The target was the ATP synthase epsilon chain from Candidatus Paracaedibacteraceae, or possibly one domain of it. Its binding site spanned several strands and their neighbouring loops, mixing hydrophobic and charged side chains.

Target sequence: MVKHLIDEQINLNLLTPEKTLFTGEVSMVVIPAEEGELGVLPKHAPFATTLRAGEVKIYHNDNVSDVFTISGGFAEIVNNKCEIVADGILL

Starting minibinder, 92 residues: ELRVIVIRVEPGKKIMINPPDDNGWPIQIFIFDENDKLLALKEVDPDEFEVEPPRRVGTVRIDDINGDEYEIEIELDEDGRVKSATVERVDD

The two are predicted to dock like this:
Amino acid sequence: MVKHLIDEQINLNLLTPEKTLFTGEVSMVVIPAEEGELGVLPKHAPFATTLRAGEVKIYHNDNVSDVFTISGGFAEIVNNKCEIVADGILL
Amino acid sequence: ELRVIVIRVEPGKKIMINPPDDNGWPIQIFIFDENDKLLALKEVDPDEFEVEPPRRVGTVRIDDINGDEYEIEIELDEDGRVKSATVERVDD
């Protein structure tokens, strides 16, 4: 049986002002924080940060399952929930 | 303030280091391949670093899922945040 590096999940909610882009449980999300990429794991300590334009990469197990390119935004992590409010998406 | 360190390691691998938080959350170290697949994840408690004043430096060894081994030297600032890191692949 193959064991994955991340056994737990975190609830992710990725929004724009107009609609929800993604909601669900994920293994990890990598976000474009101001100083660089940041990995958000299950049970991460509470924090909040602004986001630069860049990619939000959603992981299921060890693999990227979804990528959203955002123009900027804000992330808040608390109580095993990651909420990202993107200013918009870039095509 | 979060400080994230990204180090590119040949061939085609990337190391990303989350800092410890104000509550003593451990340093989280990620290794990814060229396709962003997660190859390794390790947590290191900065309180376990051997401190040699004036520098606070520790060494971490990580094995990835492909059997590759890395040695990462991490320097901490006086607040316990990651100041710098260097990495090399360890050959057996």

All structures were computed rather than measured, and every effect reported here rested on a model's assessment of the predicted interface. Each round edited the best design so far, called the parent, which was replaced only when predicted binding improved.

## Round 1

D36E/K37R/L41V left predicted binding unchanged. The binder's Glu36 kept the salt bridge to target Lys57 and the backbone hydrogen bond to target Tyr59, while its Arg37 still lay against target Asp62. Both edits conserved charge, which probably made them easy to accommodate. The shorter valine at binder position 41 only grazed target Leu41.

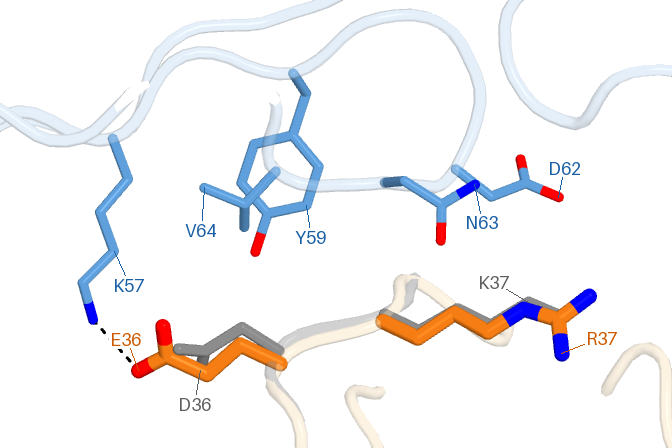
D36E/K37R beside target Lys57, Tyr59 and Asp62, with old side chains gray, new ones orange and target residues blue. Here and below, any dashes link polar atoms that lie close in one sampled model; only those that persist from model to model count as bonds in the text.

## Round 2

Predicted binding was also unchanged by D21N/F30L/K37N. Binder Leu30 reached target Met28 but, unlike phenylalanine, missed target Leu41, where binder Gln28 made a possibly compensating contact. The binder's Asn21 stayed against target Ala45, and its Asn37 traded contact with target Asp62 for a hydrogen bond to neighbouring Asn63.

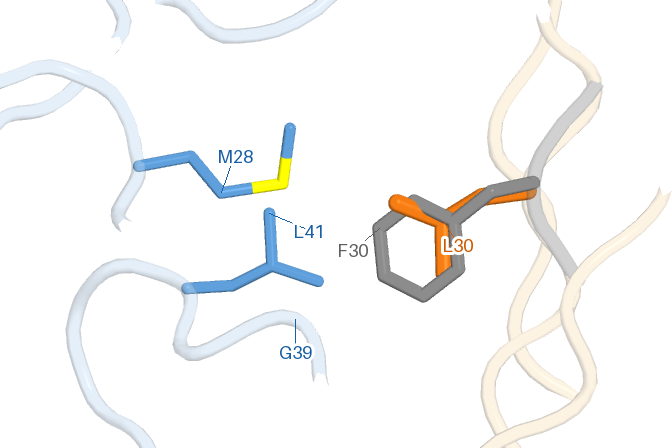
F30L near target Met28, Gly39 and Leu41.

## Round 3

N18S/F30L/L38Q greatly reduced predicted binding, and the binder could not be placed reliably. In the parent, binder Asn18 had hydrogen-bonded to the backbone of target Gly39, and binder Leu38 had rested on target Leu5 and Ile6. Since F30L had been tolerated earlier, shortening the asparagine or making position 38 polar seemed likelier causes.

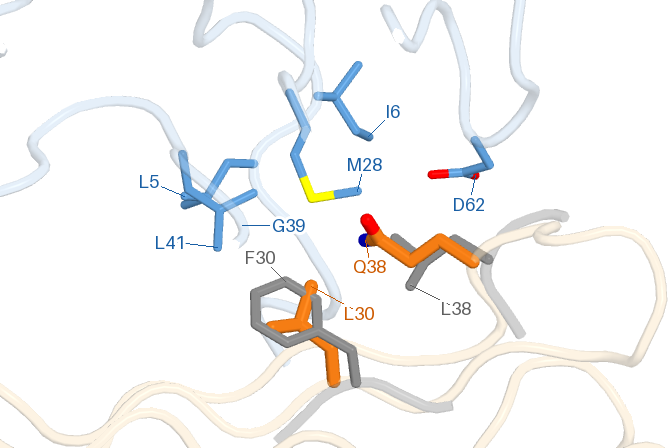
L38Q/F30L with target Leu5, Ile6, Met28 and Leu41.

## Round 4

With L2A/N18R/F32L, predicted binding was reduced. Binder Ala2 lost the leucine's contacts with target Leu38 and Phe47, and binder Arg18 gave up the hydrogen bond to target Gly39. Binder Leu32 left target Met28 and scarcely reached target Tyr59. The salt bridge from binder Lys14 to target Glu37 also disappeared, so no single loss could be blamed.

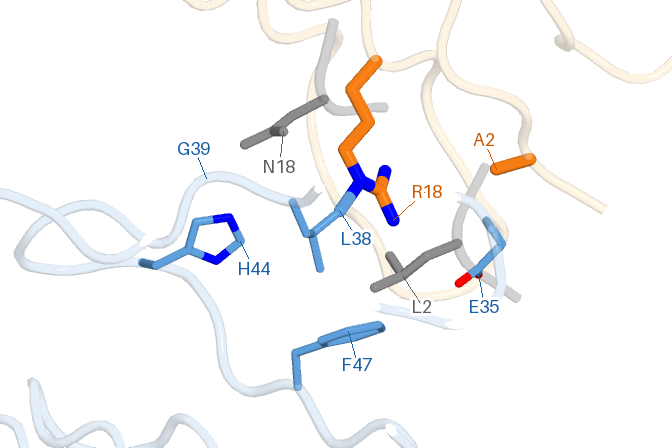
N18R/L2A with target Glu35, Leu38, Gly39 and Phe47.

## Round 5

N18H alone left predicted binding unchanged. Like asparagine, histidine touched target Leu38 and hydrogen-bonded to the backbone of target Gly39, suggesting that polar side chains of different shapes could serve here.

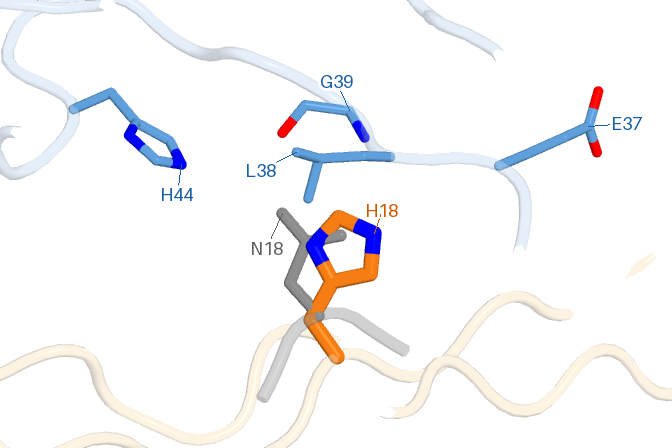
N18H beside target Leu38 and Gly39.

## Round 6

The single edit L38Y reduced predicted binding. Tyrosine preserved the main-chain hydrogen bond with target Asp62 and gained the target's Met28 and Tyr59, but both it and binder Ile65 lost contact with target Leu5. The compact leucine apparently fitted this hydrophobic patch better than a long aromatic side chain.

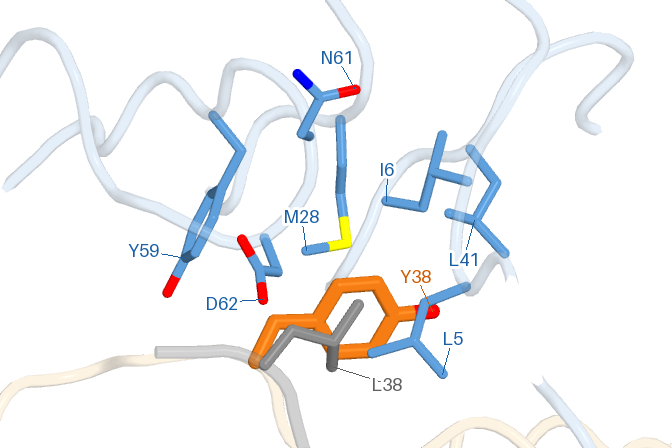
L38Y among target Leu5, Ile6, Met28, Tyr59 and Asp62.

## Round 7

N18Q/D21M/R55Y improved predicted binding and became the parent. The binder's loop residue Asp21 had touched only target Ala45, whereas methionine reached the target's Leu38, His44 and Phe47, a largely nonpolar surface plausibly suited to its flexible, uncharged chain. Binder Gln18 retained the hydrogen bond to target Gly39, and binder position 55 had no persistent contact before or after. The individual contributions were not separated.

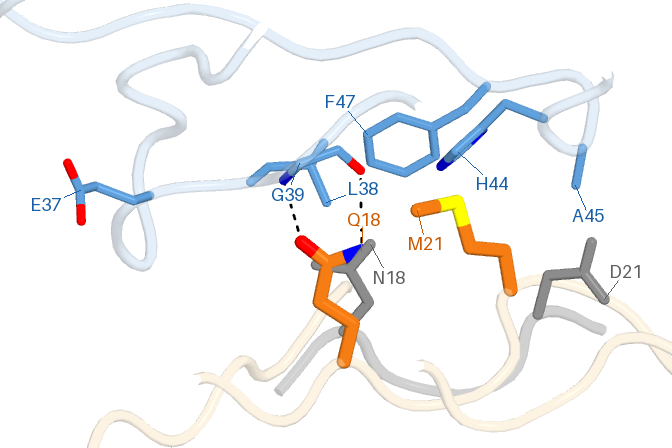
N18Q/D21M with target Leu38, Gly39, His44 and Phe47.

## Round 8

E1G/W25Y/E43F improved predicted binding further and was carried forward. Glycine removed a negative side chain near target Glu35, probably easing repulsion. Binder Tyr25 kept the tryptophan's contacts with target His44 and Ala45, though not Lys43. Binder Phe43 settled against target Leu41, a hydrophobic partner that glutamate had hardly reached. Any of the three might have supplied the gain.

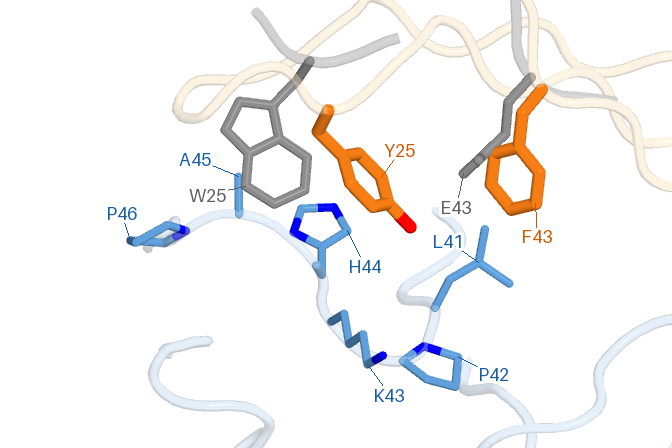
W25Y/E43F beside target Leu41, Lys43, His44 and Ala45.

## Round 9

After F32H/D36K/L39E, predicted binding was sharply reduced, and no dependable binding arrangement emerged. Binder Asp36 had paired with target Lys57, so lysine presumably turned attraction into repulsion. Histidine also offered a more polar partner to target Met28 and Tyr59, and glutamate introduced a charge near target Leu5.

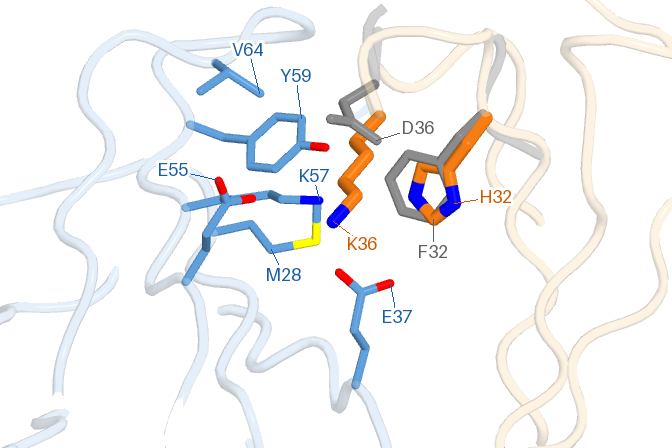
D36K/F32H overlaid on the parent's pose, with target Met28, Lys57 and Tyr59.

## Round 10

Y25Q/L38Y/A40I greatly reduced predicted binding, leaving the binder's placement uncertain. L38Y had already been unfavorable alone. Removing the ring that faced target His44 and Ala45, or adding bulk near target Leu5, may have deepened the loss.

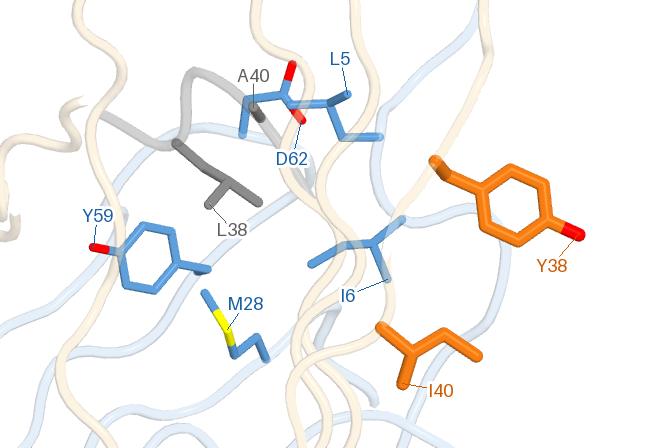
L38Y/A40I overlaid on the parent's pose, with target Leu5, Ile6 and Asp62.

## Round 11

Predicted binding was unchanged with D22G. Neither residue at this loop position engaged the target consistently. Neighbouring binder Met21 lost contact with target Ala45 and Phe47 at no evident cost, suggesting some latitude in its placement.

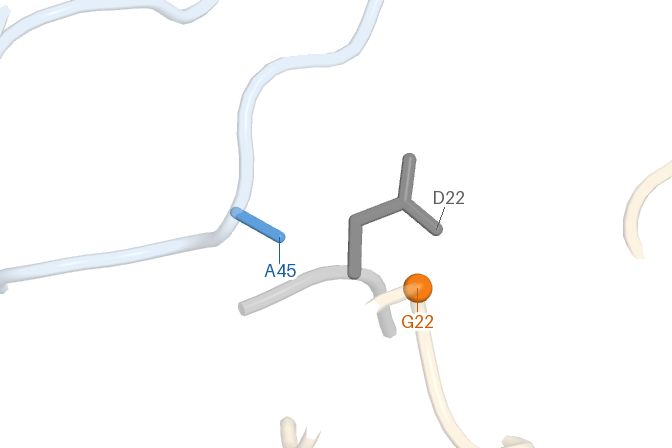
D22G near target Ala45.

## Round 12

V4P/Y25F/L39F reduced predicted binding. Binder Pro4 gained contact with target Leu38 while binder Leu2 lost it, perhaps because proline constrained the N-terminal loop. The binder's Phe25 still met target His44 and Ala45, and its Phe39 remained peripheral, so the contacts offered only a tentative explanation.

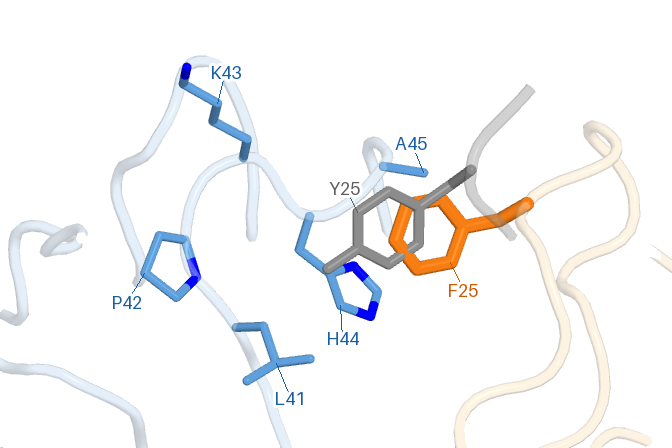
Y25F beside target His44 and Ala45.

## Round 13

V82I improved predicted binding, giving a new parent. Neither valine nor the slightly larger isoleucine made lasting contact with the target from this binder loop. The contacts did not explain the gain, although an effect on the binder's own packing was possible.

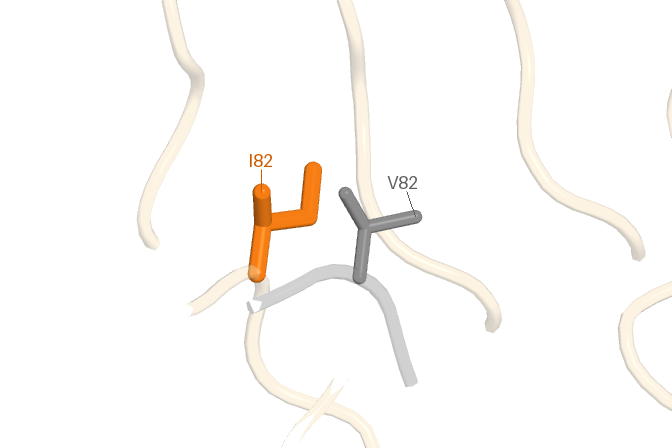
V82I, with no target residue close enough to be drawn.

## Round 14

V4L/Y25L/L41Y caused a large reduction in predicted binding. Binder Leu4 gained contact with target Gly36 and Glu37, and binder Tyr41 with target Leu5. Binder Leu25 still touched target His44 and Ala45, but binder Met21 lost both. The added contacts may have come with a poorer fit along that target loop, though the responsible edit was unclear.

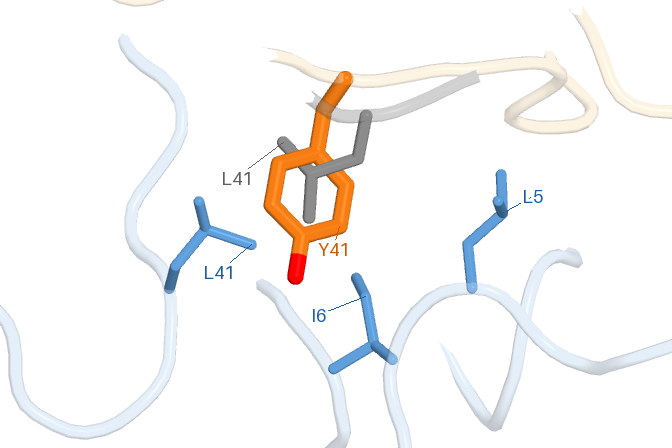
L41Y with target Leu5, Ile6 and Leu41.

## Round 15

G1K/K14V/A40R reduced predicted binding. Binder Lys1 formed a salt bridge with target Glu34, but valine abolished the one between binder Lys14 and target Glu37. A pair at the chain's flexible end may have been a poor substitute for one anchored on a strand. Binder Arg40 only brushed target Leu5, which lost its contact with binder Ile65.

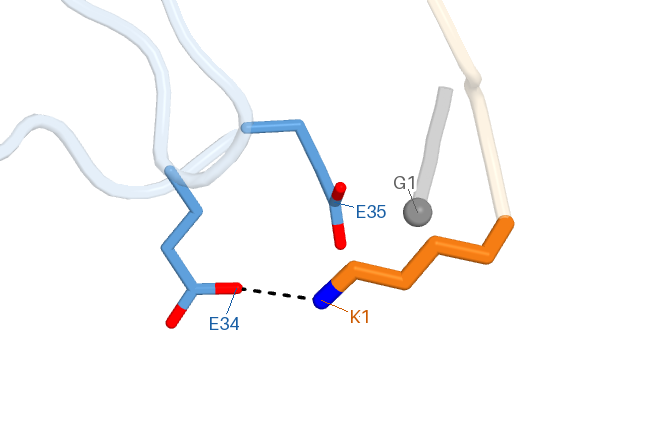
G1K beside target Glu34 and Glu35.

## Round 16

On its own, K14Y reduced predicted binding. Tyrosine lost the salt bridge to target Glu37 and found no stable contact in return. The lysine's attraction to that glutamate therefore seemed to outweigh any repulsion from nearby target Lys57.

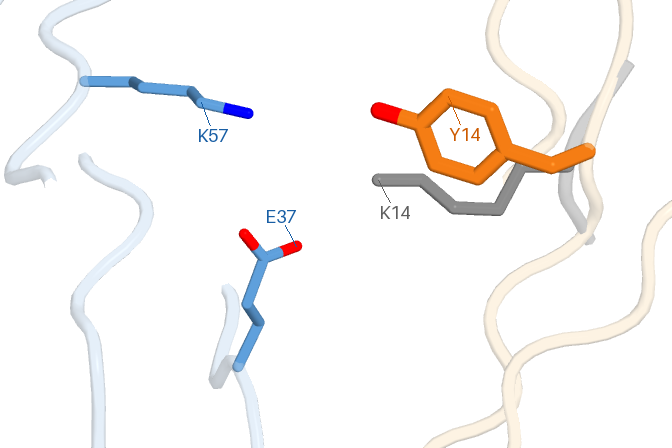
K14Y with target Glu37 and Lys57.

## Round 17

Predicted binding was greatly reduced by F30M/F32Q/L39M. Binder Met30 kept target Met28 but lost target Leu41, while binder Gln32 exchanged packing against target Met28 and Tyr59 for a hydrogen bond to the latter. Binder Met39 stayed marginal. Removing both aromatic rings from this hydrophobic surface was the likeliest cause.

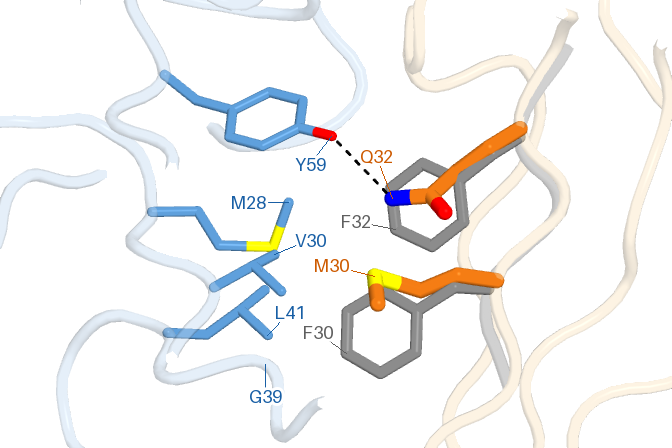
F30M/F32Q with target Met28, Leu41 and Tyr59.

## Round 18

M16N alone greatly reduced predicted binding. Methionine had lain against target Glu37, whereas asparagine hydrogen-bonded to that residue's backbone, and binder Leu41 lost contact with target Ile6. A short polar group must shed water to make such a bond, and it probably could not repay the lost packing.

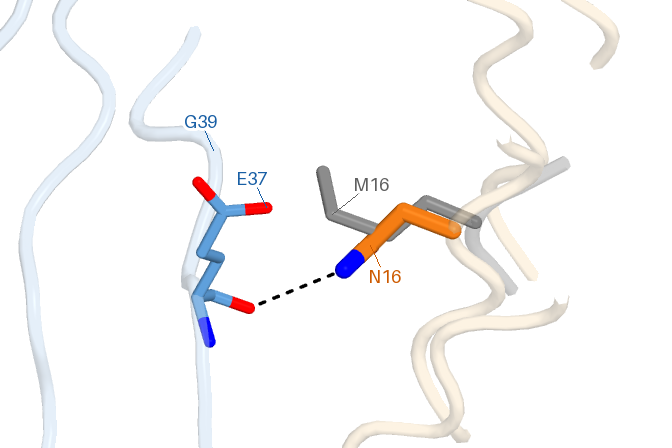
M16N beside target Glu37 and Gly39.

## The resulting interface

The best design came from round 13 and carried E1G/N18Q/D21M/W25Y/E43F/R55Y/V82I. Its predicted binding was greatly improved over the start, and its interface was modelled with confidence.

Final sequence: GLRVIVIRVEPGKKIMIQPPMDNGYPIQIFIFDENDKLLALKFVDPDEFEVEPPYRVGTVRIDDINGDEYEIEIELDEDGRIKSATVERVDD

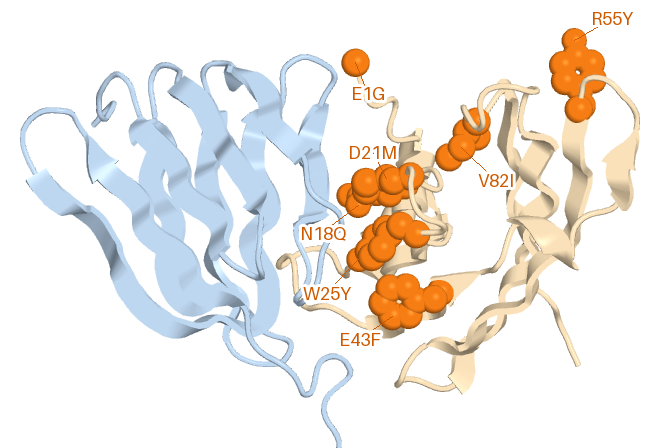
The final complex, with the target pale blue, the binder pale orange and side chains that differ from the start as orange spheres.

The predictions favored a binder that covered the target's nonpolar surfaces with well-fitted side chains. Single edits supported binder Met16 against target Glu37, and binder Leu38 against target Leu5 and Ile6. Combined edits pointed less directly to phenylalanines at binder positions 30, 32 and 43, over the target's Met28, Leu41 and Tyr59, and to binder Met21 and Tyr25 beside target His44 and Ala45.

Around this packing, the favored binder had lysine at position 14 for target Glu37, an acidic residue at 36 for target Lys57, and asparagine, histidine or glutamine at 18 for the backbone of target Gly39. The predictions argued against breaking those salt bridges, placing tyrosine at binder position 38, or trading hydrophobic packing at binder positions 16 and 32 for a hydrogen bond.